Our target is phosphoheptose isomerase from Neisseriaceae: MTESTSIHQHFADSAQLLNECADLLAEPIVEVAQGILMALMSDGKLLIAGNGAYASLANTLATYMITRLQQERMALAALSLCNNPSVLSVLTNSEPNDLFAKQIHALGKQHDMLCVLSADGQSTNLVNAIKTAHERDMRVLAITGGSGGEVASLLRDDDLWLNIPGDHPLRVLEAHQVTIHALCAQIDQLLLDGL

We start from this minibinder: HRKLTEEELTIEMIKVFLKYFVRWVKNEKGDPELAAKGLDELVDAMKKIIKKDGIDAYNKALEELYKELDEEERKILEEGVKKAQ

Modelled complex:
């Protein structure tokens, strides 16, 4: 098997996962978009958390909400909990398990929504973020992969869950980006093209 | 806190849709051209809602939304209703 065959298989695996996501997530993404918009129009904001590459994805989602995906629109209230390197540096060194929880404690309000982004739903700092969000009467959106892990087990009946049906961390990360684009496109459709 | 029925979800989404354009007009009051465009979009949204969801759902959403809006937002909503008639 040649080196180009391995590369071909990488793209093929990602494409297959995306096709499975289309079948499983299309309708849940509509529900999630509606939930986000209801929170925002109830004077809430979206707080977004993720570790590693998911921190970059959290920043990207916040950017799309505040500015736009493709079409000009009114800014939507969102804040990444991954965008202040001083906060991240201090908390990672002193209270790593409370990295997001402490920020939620300072900034989260009733009617806000916490969005957590995770490959497998197992990070302690995301678990603690969800618990803190719930203590402050916030709803939670979790976007996960695999089983959804402990993160998924914490979700309440009125919380929202998108689970990417894959176990390969990098394929799941690739599918996360597409899922976020689809979610933002649906939000834009609900706001600009009507129901 | 419980899941919404299909009828309740319809009403809430109508409120979201209308509130978005009401806030667009409010937020652009310093730019009359953009505010006027937002008002035109609000009126178009109202007409689409009536056609798609019916006058009863539209009226119920208006009653609920009116209670949630501040004074300036209420005036914008009322202007839209008048122009959509």
């Amino acid at each position: 098997m040649t080196e180009s065959t391995s590369i071909h298989q990488h793209f093929a695996d990602s494409a297959q996962l995306l096709n499975e996501c289309a079948d499983l997530l299309a309708e849940p993404i509509v529900e999630v978009a509606q939930g986000i918009l209801m929170a925002l129009m109830s004077d809430g904001k979206l707080l977004i958390a993720g570790n590693g590459a998911y921190a970059s994805l959290a920043n990207t989602l916040a950017t799309y909400m505040i500015t736009r995906l493709q079409q000009e629109r009114m800014a939507l209230a969102a804040l990444s909990l991954c965008n202040n390197p001083s906060v991240l540096s201090v908390l990672t060194n002193s209270e790593p398990n409370d990295l997001f929880a402490k920020q939620i404690h300072a900034l989260g309000k009733q009617h806000d929504m916490l969005c957590v982004l995770s490959a497998d739903g197992q990070s302690t700092n995301l678990v603690n973020a969800i618990k803190t969000a719930h203590e402050r009467d916030m709803r939670v959106l979790a976007i996960t992969g695999g089983s959804g892990g402990e993160v998924a087990s914490l979700l309440r009946d009125d919380d929202l869950w998108l689970n990417i049906p894959g176990d390969h961390p990098l394929r799941v990360l690739e599918a996360h980006q597409v899922t976020i684009h689809a979610l933002c496109a649906q939000i834009d459709q609900l706001l600009l093209d009507g129901l | 806190h419980r899941k919404l029925t299909e009828e309740e979800l319809t009403i809430e989404m109508i409120k979201v849709f209308l509130k978005y354009f009401v806030r667009w007009v409010k937020n652009e009051k310093g730019d009359p051209e953009l505010a006027a465009k937002g008002l035109d979009e609000l009126v178009d949204a109202m007409k689409k809602i009536i056609k798609k969801d019916g006058i009863d759902a539209y009226n119920k959403a208006l009653e609920e939304l009116y209670k949630e809006l501040d004074e300036e937002e209420r005036k914008i909503l009322e202007e839209g209703v008048k122009k959509a008639q």

Every structure and binding outcome that follows is predicted by computer rather than measured.

The first variant makes two edits in the binder's first helix, E12->M and Y20->S. E12 rests on target M38, while Y20 lies against target M41, M74 and L191 and hydrogen-bonds to the M74 backbone. This variant is predicted to leave the binder far less able to bind the target. No reliable placement emerges. Losing the tyrosine's ring and hydrogen bond is a plausible cause, though the edits are not separated. The starting design remains the parent, the one we build on.

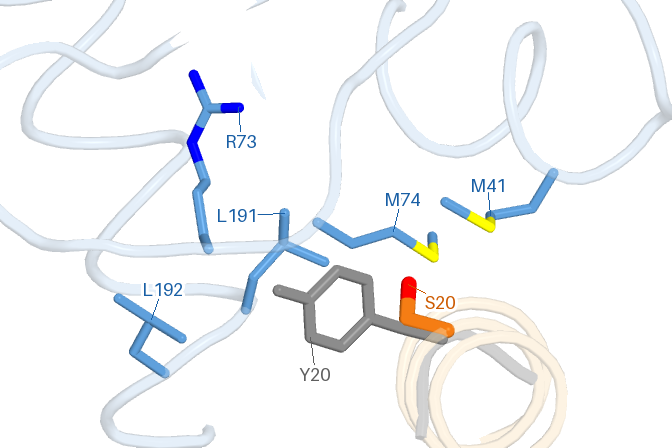
Y20->S is laid onto the parent's pose near target M41, M74 and L191, with the old side chain gray, the new one orange and target residues blue. Here and below, any dashes link polar atoms that lie close in one sampled model; a bond that most other predictions lack is treated as absent in the text.

Next is F17->V, on the same helix, where the phenylalanine presses against target L191 and G194. For this variant, the modelled interface binds far better. Valine only grazes target L190 and L191, and binder Y20 now reaches target L76. Perhaps the large ring crowds the interface, and removing it lets the tyrosine settle in. This becomes the parent.

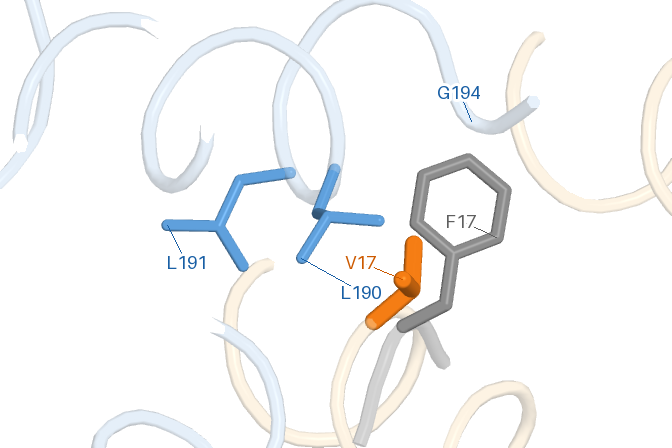
F17->V is shown with target L190, L191 and G194.

One turn along, F21->H replaces a ring that leans on target L192. On this prediction, the edit would make binding stronger. Histidine hydrogen-bonds to the backbone of target L191, so a polar group may suit this spot better than a purely greasy one. We carry it forward.

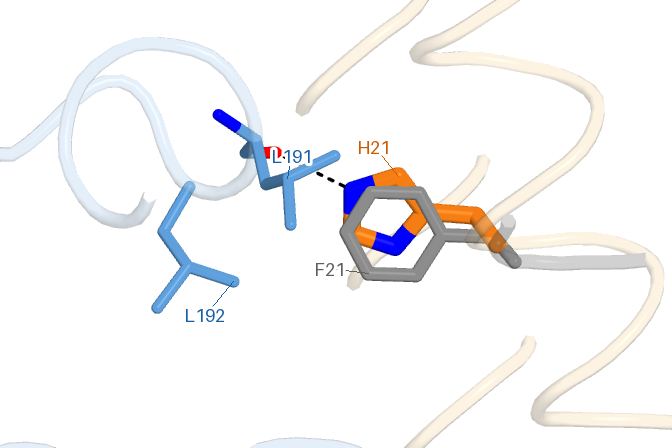
F21->H appears beside target L191 and L192.

Now take E12->F, where the parent's glutamate just brushes target M38. Assuming the binder acquires it, the complex is expected to be less stable. The new ring sits against M38, but binder V16 loses its contact with that methionine, which suggests a poor trade. We keep the parent.

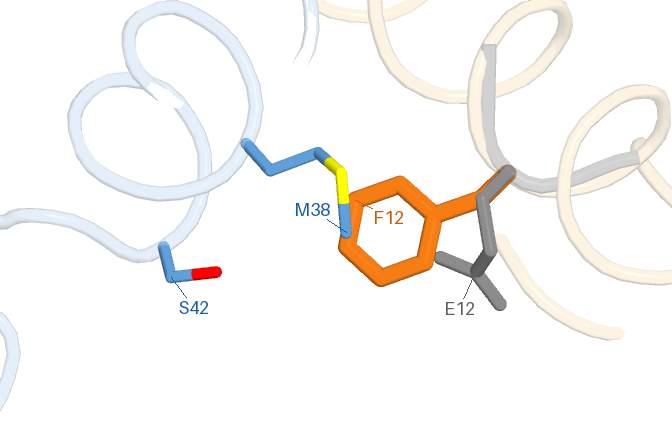
E12->F is drawn with target M38 and S42.

K19->F comes paired with K48->R in the second helix. K19 lies along target M41 and hydrogen-bonds to its backbone, while K48 skims target L192 and D193. With these edits, the binder's predicted hold on the target loosens. F19 still meets M41 but lacks the hydrogen bond. R48 rests on D193 and bonds to the backbones of L192 and D193. The loss at 19 may outweigh those gains, and neither edit is kept.

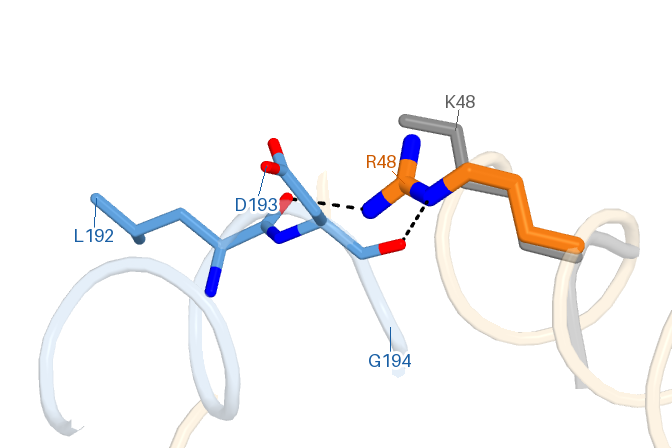
K48->R is shown near target L192, D193 and G194.

In the binder's opening loop, H1->K changes a residue in faint contact with target D158. This variant is predicted to leave the binder just as able to bind. Lysine finds no lasting partner despite the nearby acid, possibly because the chain end is mobile. The parent stays.

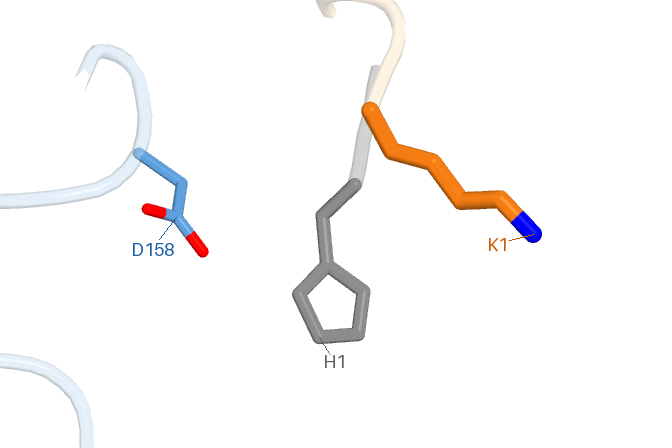
H1->K appears with target D158.

Then we have L4->S, in that loop, with N27->E in the first helix. L4 lightly touches target M38, as N27 does target M74. For this variant, the computed interface binds worse. S4 makes no stable contact, although E27 now lies against M74 and binder M13 against M38. Losing a hydrophobic group near M38 may be the cost. Both edits are dropped.

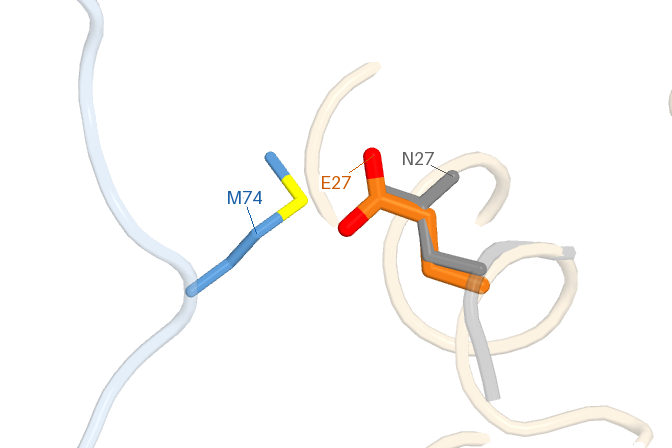
N27->E is drawn beside target M74.

Consider H21->F with K48->N. H21 bonds to the backbone of target L191, and K48 only brushes target L192 and D193. On this prediction, the pair would make binding weaker. F21 returns to L192 without the hydrogen bond, and N48 has no regular partner. That agrees with the earlier comparison at 21, though N48 may contribute. We keep the parent.

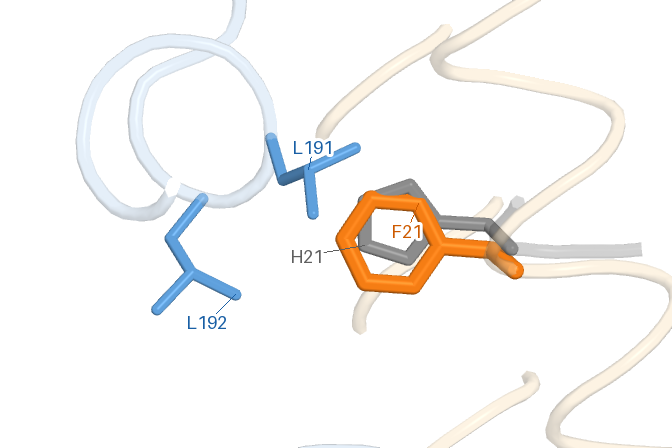
H21->F is shown with target L191 and L192.

H21->N replaces that same backbone-bonding histidine on its own. Assuming the binder acquires it, the complex is expected to be about as stable as before. Asparagine merely grazes target L191, while binder E12 settles against target M38. So the hydrogen bond seems dispensable, and being smaller and more polar than phenylalanine may be what counts. H21 stays.

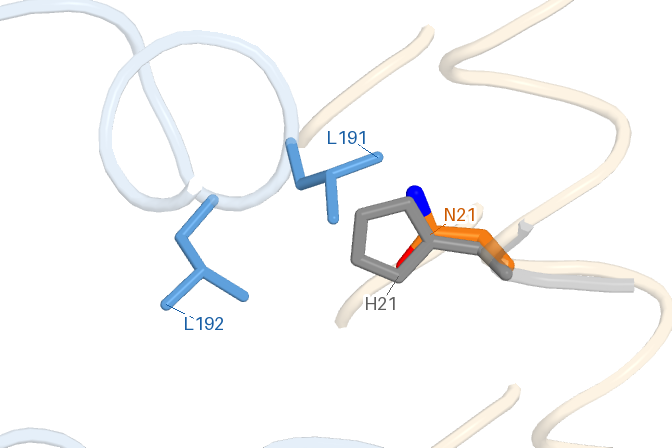
H21->N appears near target L191 and L192.

Next come N27->E and E28->K in the first helix. N27 skims target M74, and E28 has no consistent contact. With these edits, the predicted hold is essentially unchanged, and the parent stands. E27 still skims M74 and K28 engages nothing, so both look peripheral. This also hints that L4->S is the costly half of the earlier pair.

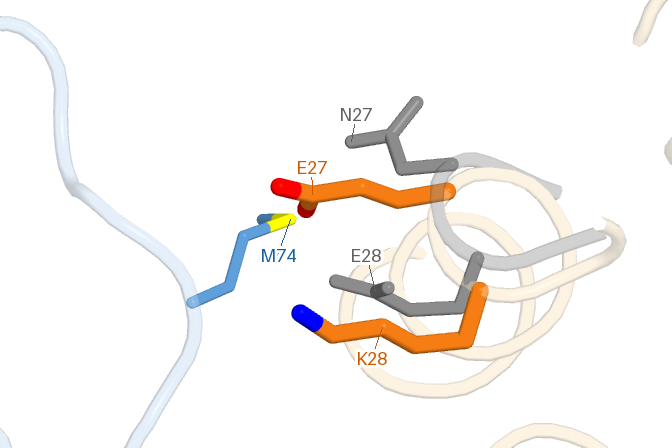
N27->E and E28->K are drawn with target M74.

M13->T changes a first-helix methionine that rests on target Q34. This variant is predicted to leave the binder far less able to bind. Threonine scarcely reaches target Q34 and L190, and closer contact between binder E12 and target M38 does not compensate. A short, branched side chain probably cannot span the gap, and it is less suited to a helix. We keep M13.

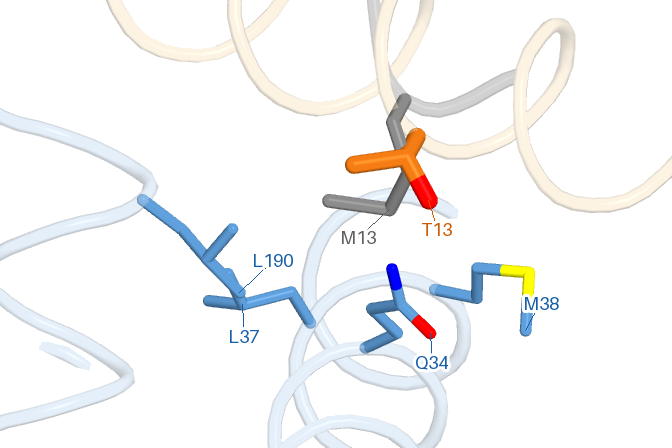
M13->T is shown among target Q34, L37, M38 and L190.

Now V16->F joins K19->H. V16 nestles among target L37, M38 and M41, and K19 bonds to the M41 backbone. For this variant, the modelled interface binds far worse. The binder cannot be placed with confidence, leaving no contacts to interpret. Phenylalanine may overfill the valine's space, and histidine may lack the lysine's reach. Neither is kept.

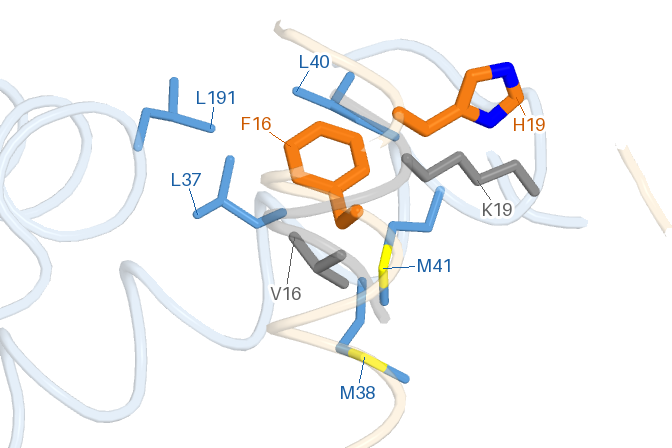
V16->F and K19->H appear with target L37, M38, L40, M41 and L191.

What about Y20->L? The parent's tyrosine sits among target M41, M74, L76, L191 and L192, bonding to the M74 backbone. On this prediction, the edit would make binding much weaker. Leucine retains only nonpolar contact with M74. Binder M13, K15 and V17 gain contacts, but binder L9 leaves target Q34 and binder R23 leaves M74. The helix seems to shift without its anchor, and Y20 stays.

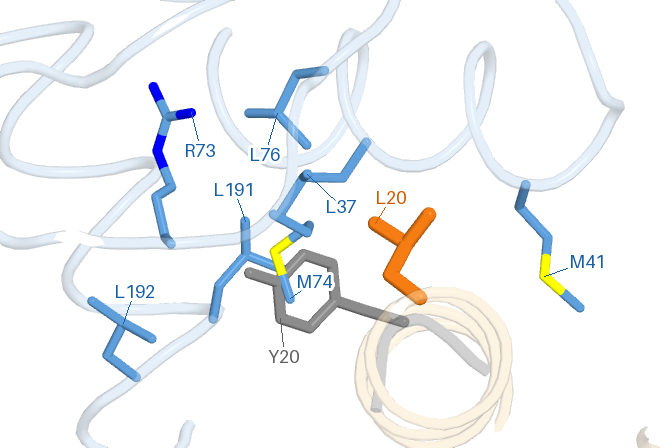
Y20->L is drawn among target M41, M74, L76, L191 and L192.

Y20->I puts a differently branched side chain into that same hydrophobic cluster. Assuming the binder acquires it, the complex is expected to be far less stable. Isoleucine meets target M74 and L191 with no hydrogen bond. Despite gains elsewhere, binder R23 and W24 lose contact with target M74 and R73, respectively. Hydrophobicity alone apparently cannot replace tyrosine's length, ring and hydroxyl. The parent stands.

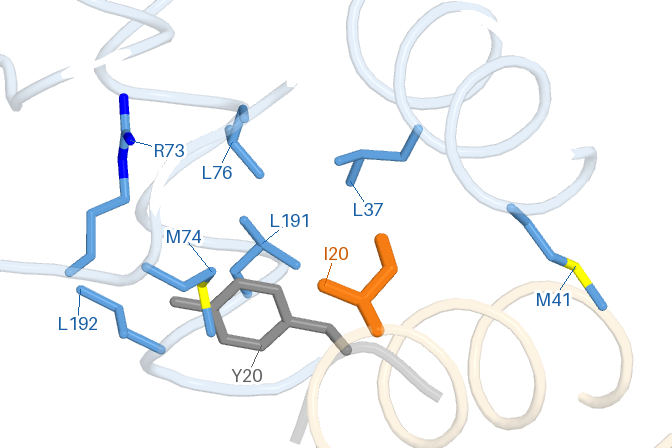
Y20->I is shown among target M41, M74, L76, L191 and L192.

Here M13->L accompanies N27->L. M13 lies against target Q34, and N27 brushes target M74. With these edits, the predicted hold loosens. L13 still meets Q34 and L27 rests on M74, but binder L9 loses Q34. Methionine's flexible, unbranched chain may fit better, although the edit at 27 could share the cost. We keep neither.

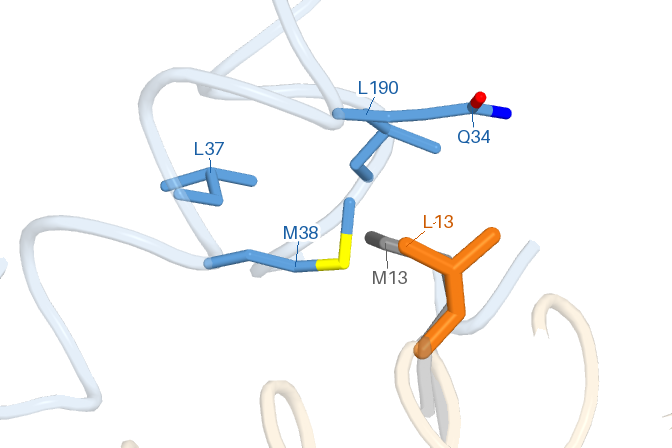
M13->L appears with target Q34, L37, M38 and L190.

K19->A trims the lysine that lies along target M41 and bonds to its backbone. This variant is predicted to leave the binder less able to bind. Alanine makes no lasting contact, and the salt bridge from binder R23 to target D43 disappears too. The lysine may both grip the target and help position its neighbour, and it stays.

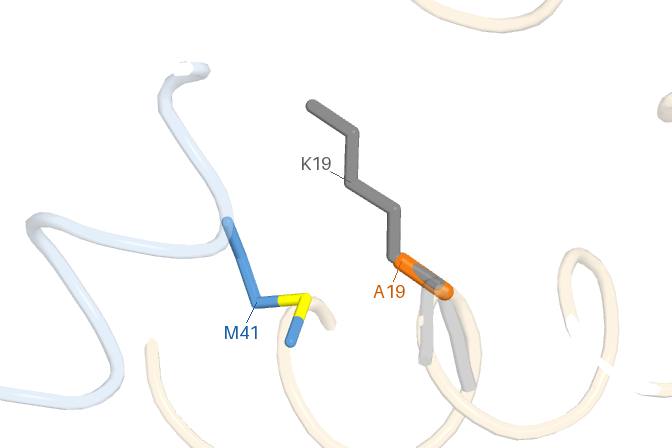
K19->A is drawn beside target M41.

Now pair W24->Q in the first helix with D44->E in the second. W24 leans on target R73 and M74, while D44 has no regular target partner. For this variant, the computed interface binds better. Q24 retains M74 but gives up R73, and E44 just reaches target L195. These contacts do not explain the gain, and neither edit can be credited alone. Both are carried forward.

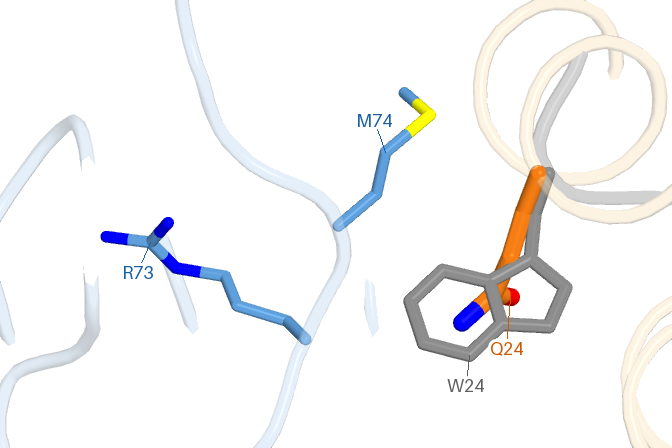
W24->Q is shown with target R73 and M74.

The best design overall carries F17->V, F21->H, W24->Q and D44->E. Its interface is confidently modelled, and it is predicted to bind far better than the start.

Here is its sequence: HRKLTEEELTIEMIKVVLKYHVRQVKNEKGDPELAAKGLDELVEAMKKIIKKDGIDAYNKALEELYKELDEEERKILEEGVKKAQ

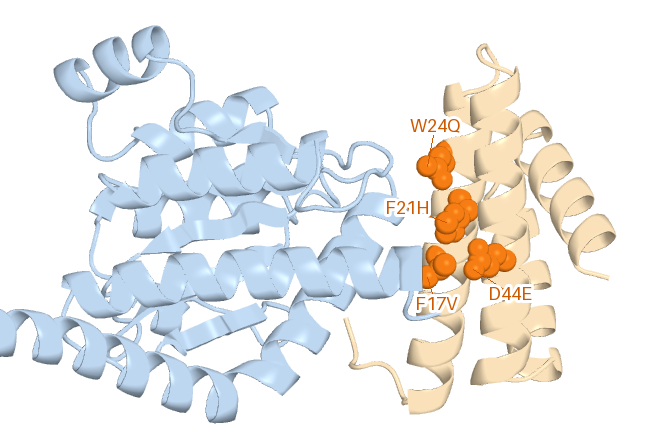
The whole final complex shows the target in pale blue and the binder in pale orange, with side chains that differ from the start as orange spheres.

So what does this target want? The predictions favor a helix laid across its methionine- and leucine-rich surface, anchored by binder Y20, which fills a hydrophobic cluster and bonds to the target M74 backbone. They favor binder L9 and M13 against target Q34, and a compact V16 among target L37, M38 and M41. Long, basic side chains complete the grip, with binder K19 reaching the target M41 backbone and binder R23 pairing with target D43.

Around the anchor, the predictions favor a small valine at binder position 17 and a polar histidine or asparagine at 21, while Q24 is supported only together with E44. They disfavor replacing Y20, shortening M13 or K19, and placing phenylalanine at 12, 17 or 21, and possibly at 16 or 19. On this surface, a bulkier side chain can touch more of the target and still weaken predicted binding.